# Recognizing an aromatic surface with a charged border

A binder for a mixed protein surface has to cover nonpolar side chains while leaving the charged groups beside them paired or in water. The site on this putative transcriptional regulator from Mycolicibacterium brisbanense poses that problem: its helices present tryptophan, phenylalanine and methionine among arginines and histidines. The structures and binding effects described here are computed predictions, not experimental results.

Target sequence: MSAYPGIVRAPIPDAGATLAAAMLPRVDELAQVLVDRIRDNIEVYRSDDVVPPDDLYTSCRTNLEFMIRHVAHEPWLDLDAPRQTGRRRAEQGVPLAMVQTAFRHSFACMWEMIVTEAARTDTGHRR

Starting minibinder, 63 residues: MSEEELEKSFKKYDAKLEEYMELSDEELDEVKEEDSEADKLLNRFVKGAVKMEKEGTRAYRRQ

The predicted pose of the binder on its target:
Amino acid sequence: MSAYPGIVRAPIPDAGATLAAAMLPRVDELAQVLVDRIRDNIEVYRSDDVVPPDDLYTSCRTNLEFMIRHVAHEPWLDLDAPRQTGRRRAEQGVPLAMVQTAFRHSFACMWEMIVTEAARTDTGHRR
Amino acid sequence: MSEEELEKSFKKYDAKLEEYMELSDEELDEVKEEDSEADKLLNRFVKGAVKMEKEGTRAYRRQ
């Protein structure tokens, strides 16, 4: 016997907002995954004298948080994070091609995180 | 998610990234989201990624 005859169907939650709710609590962990991915793939980023580990982590965390909030449709998002990343890498002497390659590795990694989280949501199993 | 589904998703990602990187700032702002929820998420993600990379590149060059 259905307990809810005539239930009005609730609006379908936005996929981006659902993903952000799952990912934001883990943003510190996920930022470290990005750091590791960049350092594993780009030699100049393994030189702590060129890009200090805290500097790289801060860039990864702020860019990741920007992207998570962006896909959640948060109003007005400031591009300050990628701007500061570009400025700092130029000051540190990282070649531009390597900075751009690092962005691409970050985005691919972030997309993998998003697709993986979306697949969990589609199965309906949350924990 | 199967390996095949993940590979399809990344092929779409790669194609969309290449497409959006060719757009001007104004054209990118005018891109409409697709009807399917999966395509909407992909397109929004890629729009953000392109904006971030372009802005970072511009800031780099200003130094």

The binder meets the target mainly through its first and third helices. Each mutant is made from, and compared with, the best design so far, called the parent sequence.

## The aromatic center and its borders

The edit E53R, in the binder's third helix, is predicted to be neutral. Glu53 lies against target Phe103, Arg104 and Phe107 and forms a salt bridge with Arg104. Arginine gives up Arg104 but still meets the rings, which suggests that the ion pair is dispensable.

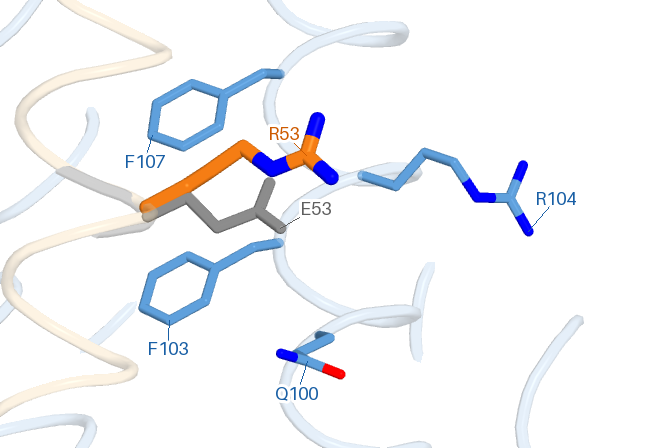
E53R near target Phe103, Arg104 and Phe107, with the old side chain gray, the new one orange and target residues blue. Only one of the repeated predictions is pictured each time, with dashes for its possible hydrogen bonds; the description keeps to bonds found in a majority of the models.

The mutant L42F is inferior by the score. Either side chain at this third-helix position touches target Trp111, but in the mutant, binder Phe10 loses Trp111 and binder Tyr13 loses target Ala108. The larger ring may crowd the first helix.

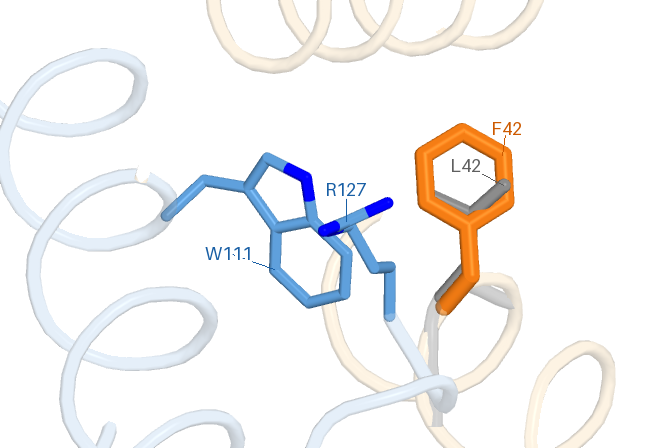
L42F with target Trp111 and Arg127.

Together, F45I and Y60F in the third helix bring no predicted change. Isoleucine keeps target Met67, Val71, Trp111 and Ile114 but falls short of Phe107 and Met110. Phe60 stays in the tyrosine's niche without its hydrogen bonds to the target backbone at Val94 and Leu96. The remaining nonpolar contact apparently suffices.

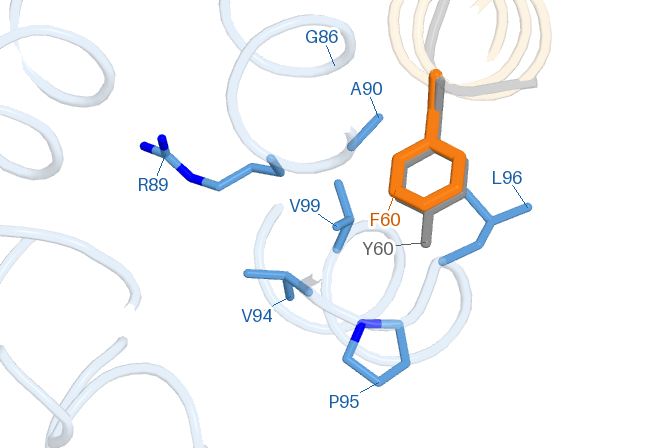
Y60F among target Arg89, Val94, Pro95, Leu96 and Val99.

Pairing L17G with R44I gives a predicted loss. Glycine removes the first helix's contact with target Arg104 and may destabilize that helix. In the third helix, Ile44 still rests on target His70, Val71 and His73 but cannot make arginine's side-chain hydrogen bonds. Either edit could be responsible.

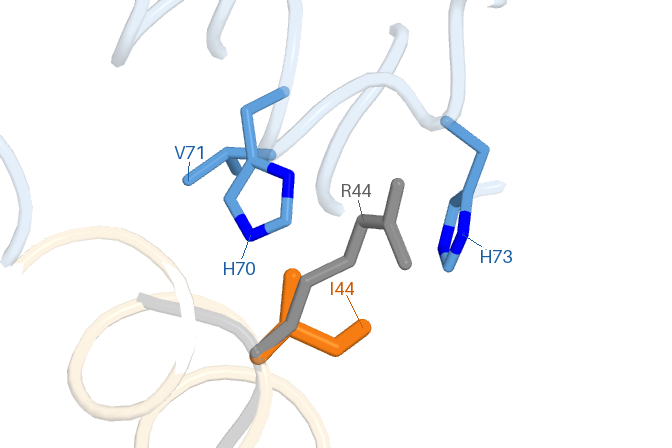
R44I beside target His70, Val71 and His73.

For E53D, the predicted effect is negligible. The shorter acid retains target Phe107 while losing Phe103 and the salt bridge to Arg104, again implying that this bridge contributes little.

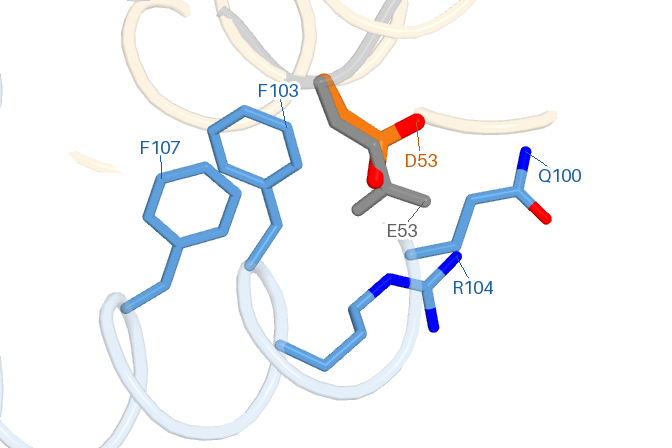
E53D with target Phe103, Arg104 and Phe107.

The combination of Y13I and F45L is predicted to be deleterious. In the first helix, Tyr13 spans target Phe107, Ala108 and Trp111, whereas isoleucine reaches only Trp111. Binder Leu45 loses target Val71, Phe107 and Ile114. Removing both rings probably leaves this nonpolar surface less well covered.

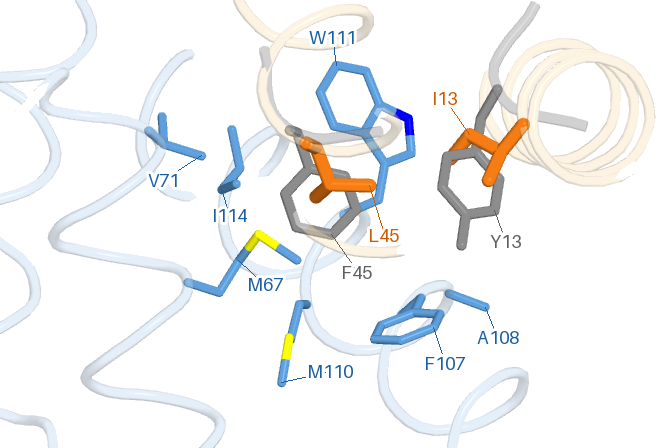
Y13I and F45L around target Met67, Phe107, Met110 and Trp111.

E37Q, early in the third helix, leaves the prediction essentially unchanged. Glu37 touches target Ala15 and hydrogen-bonds to its backbone, but sits near the like charge of target Asp14. Glutamine makes no lasting contact, so lost attraction and relieved repulsion may cancel, or both may be unimportant.

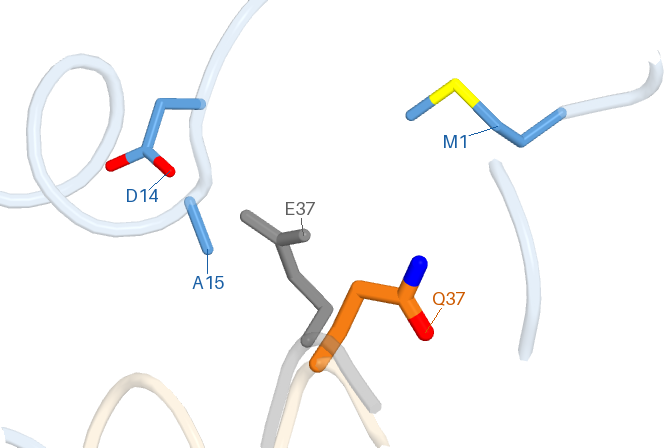
E37Q near target Asp14 and Ala15.

The mutant carrying E37Y and F45Y is level with the parent sequence by the score. Tyr37 leans on target Ala15 without the acid's repulsion. Tyr45 preserves the phenylalanine's contacts and adds hydrogen bonds to the target backbone at Phe107 and Trp111, which may only repay the cost of taking a hydroxyl out of water. The starting design remains the parent sequence.

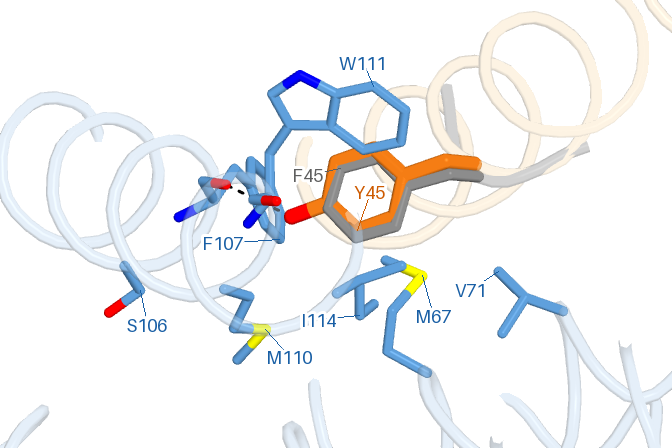
F45Y among target Met67, Val71, Phe107, Trp111 and Ile114.

## Along the two contacting helices

F10M with G56A yields a predicted gain, and both edits enter the parent sequence. In the first helix, Met10 meets target Ala108, Trp111 and Glu112, as phenylalanine does. In the third, Gly56 only grazes the target, whereas alanine settles against its Pro82 and Phe103. The methyl group may fill a gap and steady the helix, and flexible methionine may fit more easily, but their contributions cannot be separated.

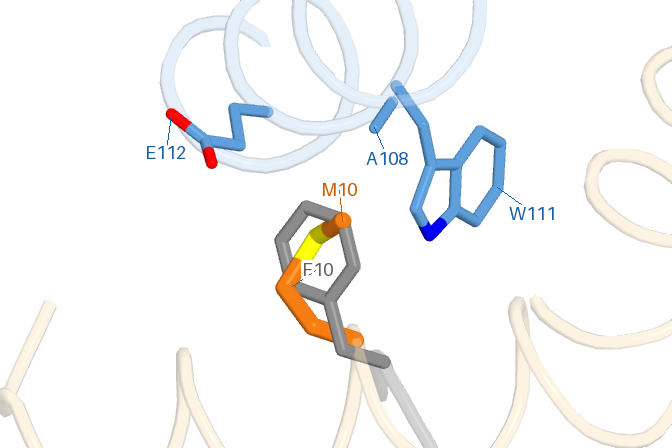
F10M against target Ala108, Trp111 and Glu112.

The predicted effect of M21T with A59D is negative. First-helix position 21 hardly reaches target Arg104 in either form. Late in the third helix, Asp59 trades alanine's contact with target Arg83 for a salt bridge to Arg87, while binder Thr57 loses its hydrogen bond to target Gln100. The new ion pair seems not to offset the costs of the combined edits.

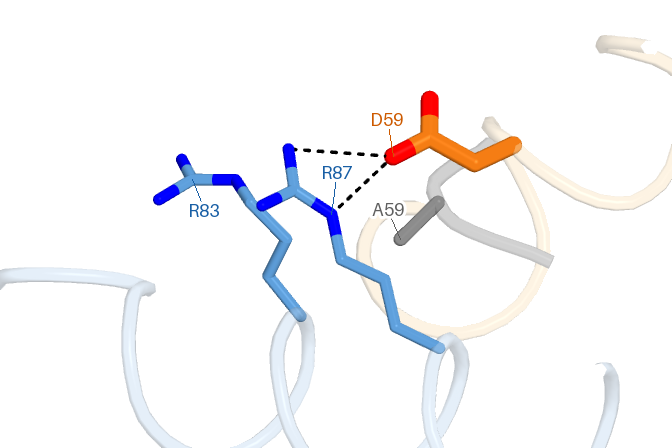
A59D with target Arg83 and Arg87.

S9A and E37D together are predicted to be neutral. In the first helix, serine's hydrogen bond to target Trp111 gives way to a nonpolar contact with Val115, perhaps an even exchange. Binder position 37 goes from marginal contact to none that persists.

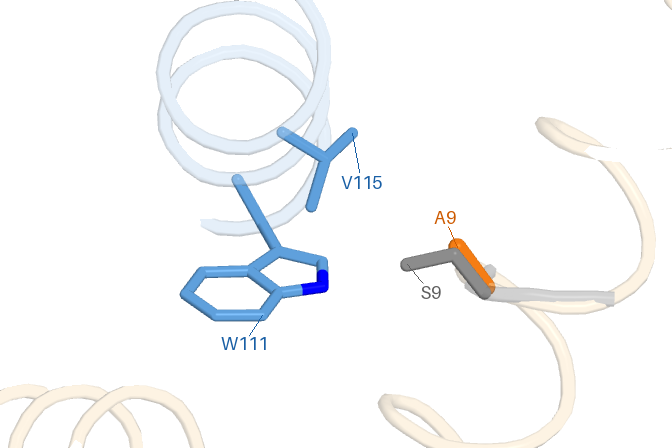
S9A beside target Trp111 and Val115.

Combining L17D with L42I makes a mutant that is inferior by the score. Despite its complementary charge, Asp17 scarcely reaches target Arg104, on which leucine rests. Ile42 keeps target Trp111, but neighboring binder Leu41 loses target Ile114. Both new residues favor helices less than leucine does, so folding as well as fit could suffer.

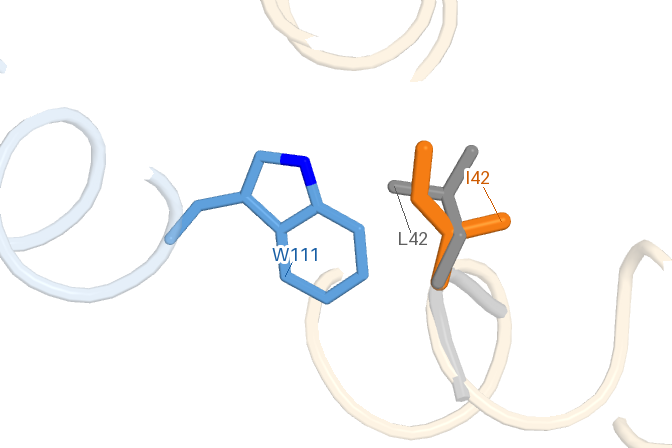
L42I next to target Trp111.

## The face of the third helix and its surroundings

R44Q produces neither a predicted gain nor a loss. Like arginine, glutamine lies along target His70, Val71 and His73 and hydrogen-bonds with His70. A positive charge appears unnecessary here.

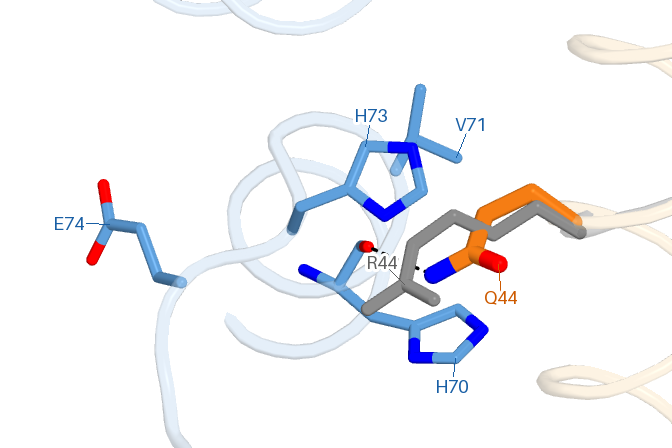
R44Q alongside target His70, Val71 and His73.

The mutant A56M is equivalent to the parent sequence by the score. Methionine keeps target Pro82 and Phe103 and extends to Gly86, Val99 and Gln100. There is room for it, but the wider contact brings no evident benefit.

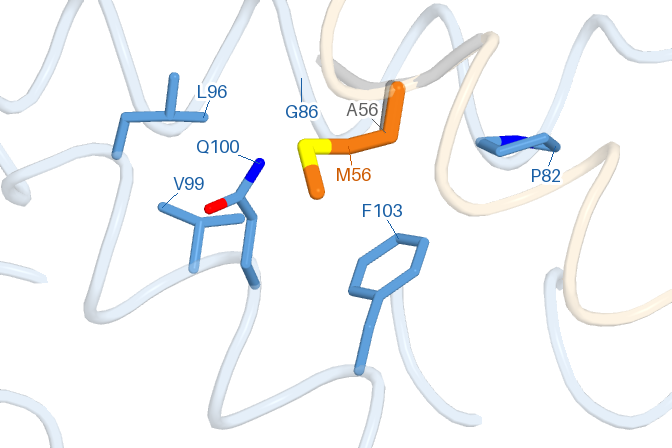
A56M among target Pro82, Gly86, Val99, Gln100 and Phe103.

The predicted effect of G48S is neutral. Serine makes firmer contact with target Met67 and His70 than glycine does, but binder Arg44 loses its backbone hydrogen bond to His70 and bonds instead to target His73. These shifts may balance.

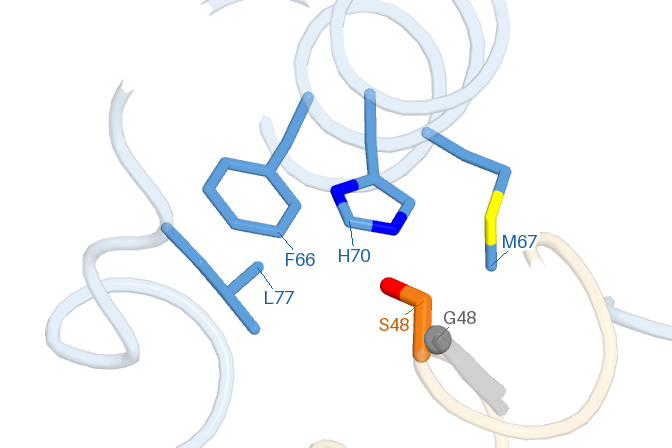
G48S near target Phe66, Met67 and His70.

On its own, F45L makes no appreciable predicted difference. Leucine holds target Met67, Met110 and Trp111 and releases Val71, Phe107 and Ile114. This tolerance points to Y13I, or to removing both rings at once, as the cause of that pair's earlier loss, although the parent sequence has since changed.

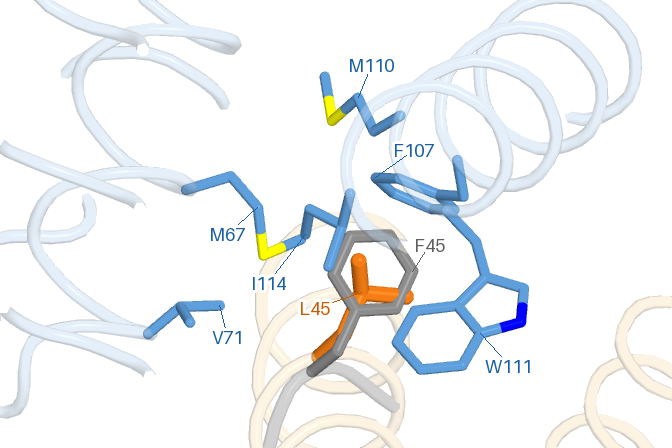
F45L with target Met67, Val71, Phe107, Met110, Trp111 and Ile114.

R44D with E55A is predicted to be neutral. Asp44 no longer lies flush against the target, but keeps its backbone hydrogen bond to target His70 and adds a bond to His73. Ala55 retains target Leu79 and gives up glutamate's salt bridge to Arg83, another ion pair that seems expendable.

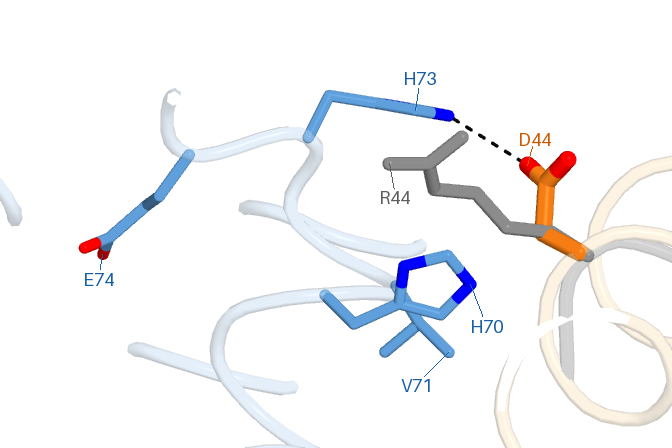
R44D beside target His70, Val71, His73 and Glu74.

The mutant N43Q is superior by the score and becomes the parent sequence. Neither amide makes sustained contact with the target, and the only other change is that binder Leu41 leaves target Val71. The contacts do not explain the gain, though glutamine's greater preference for helices is a possible cause.

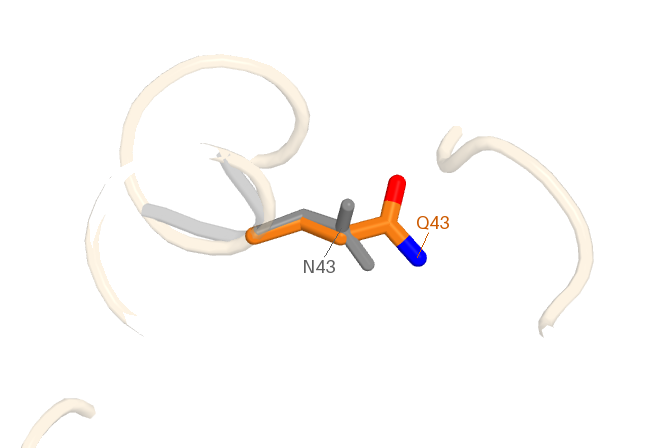
N43Q on the binder, with no target residue near enough to be drawn.

A56L brings no predicted change. Leucine keeps target Phe103 and exchanges Pro82 for Thr85, Gly86 and Val99, while binder Glu53 and Thr57 lose target Phe107 and Leu96, respectively. As with methionine, extra bulk seems to be accommodated without advantage.

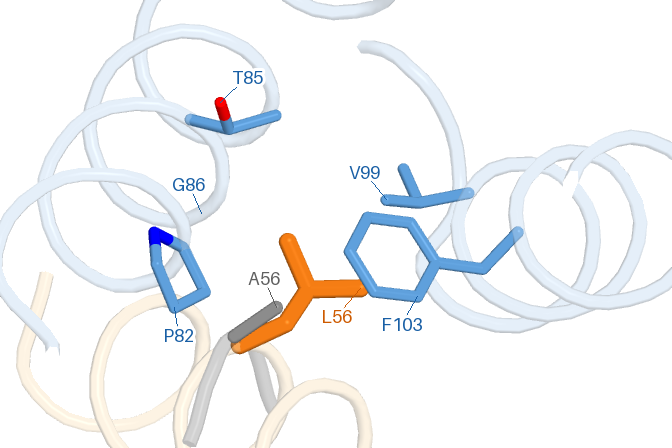
A56L among target Pro82, Thr85, Gly86, Val99 and Phe103.

## The whole interface

The best design carries F10M, N43Q and G56A. It is far superior to the start by the score, and its interface is modelled with confidence.

Final sequence: MSEEELEKSMKKYDAKLEEYMELSDEELDEVKEEDSEADKLLQRFVKGAVKMEKEATRAYRRQ

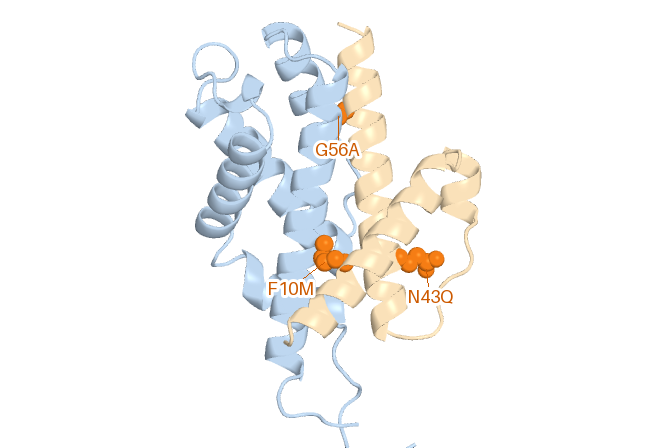
The final complex, with the target pale blue, the binder pale orange and side chains that differ from the start as orange spheres.

The predictions favor broad nonpolar cover of target Phe107 and Trp111. On the binder this means keeping an aromatic at 13 and leucine at 42, with methionine at 10 and a hydrophobic residue at 45, where aliphatic side chains and tyrosine are tolerated. Binder Met52, never varied, and a ring at 60 extend the interface along the third helix. Alanine is enough at 56, though its predicted benefit is seen only together with Met10, and glutamine is preferred to asparagine at 43, outside the contact surface.

The polar border is more permissive. Binder positions 37, 53 and 55 accept changes of charge, and 44 accepts several side chains that can hydrogen-bond. The predictions disfavor phenylalanine at 42 and, on the evidence of paired edits only, glycine or aspartate at 17, isoleucine at 13, 42 or 44, and Asp59 with Thr21. Overall they favor preserving the nonpolar fit on well-formed helices over adding bulk or salt bridges.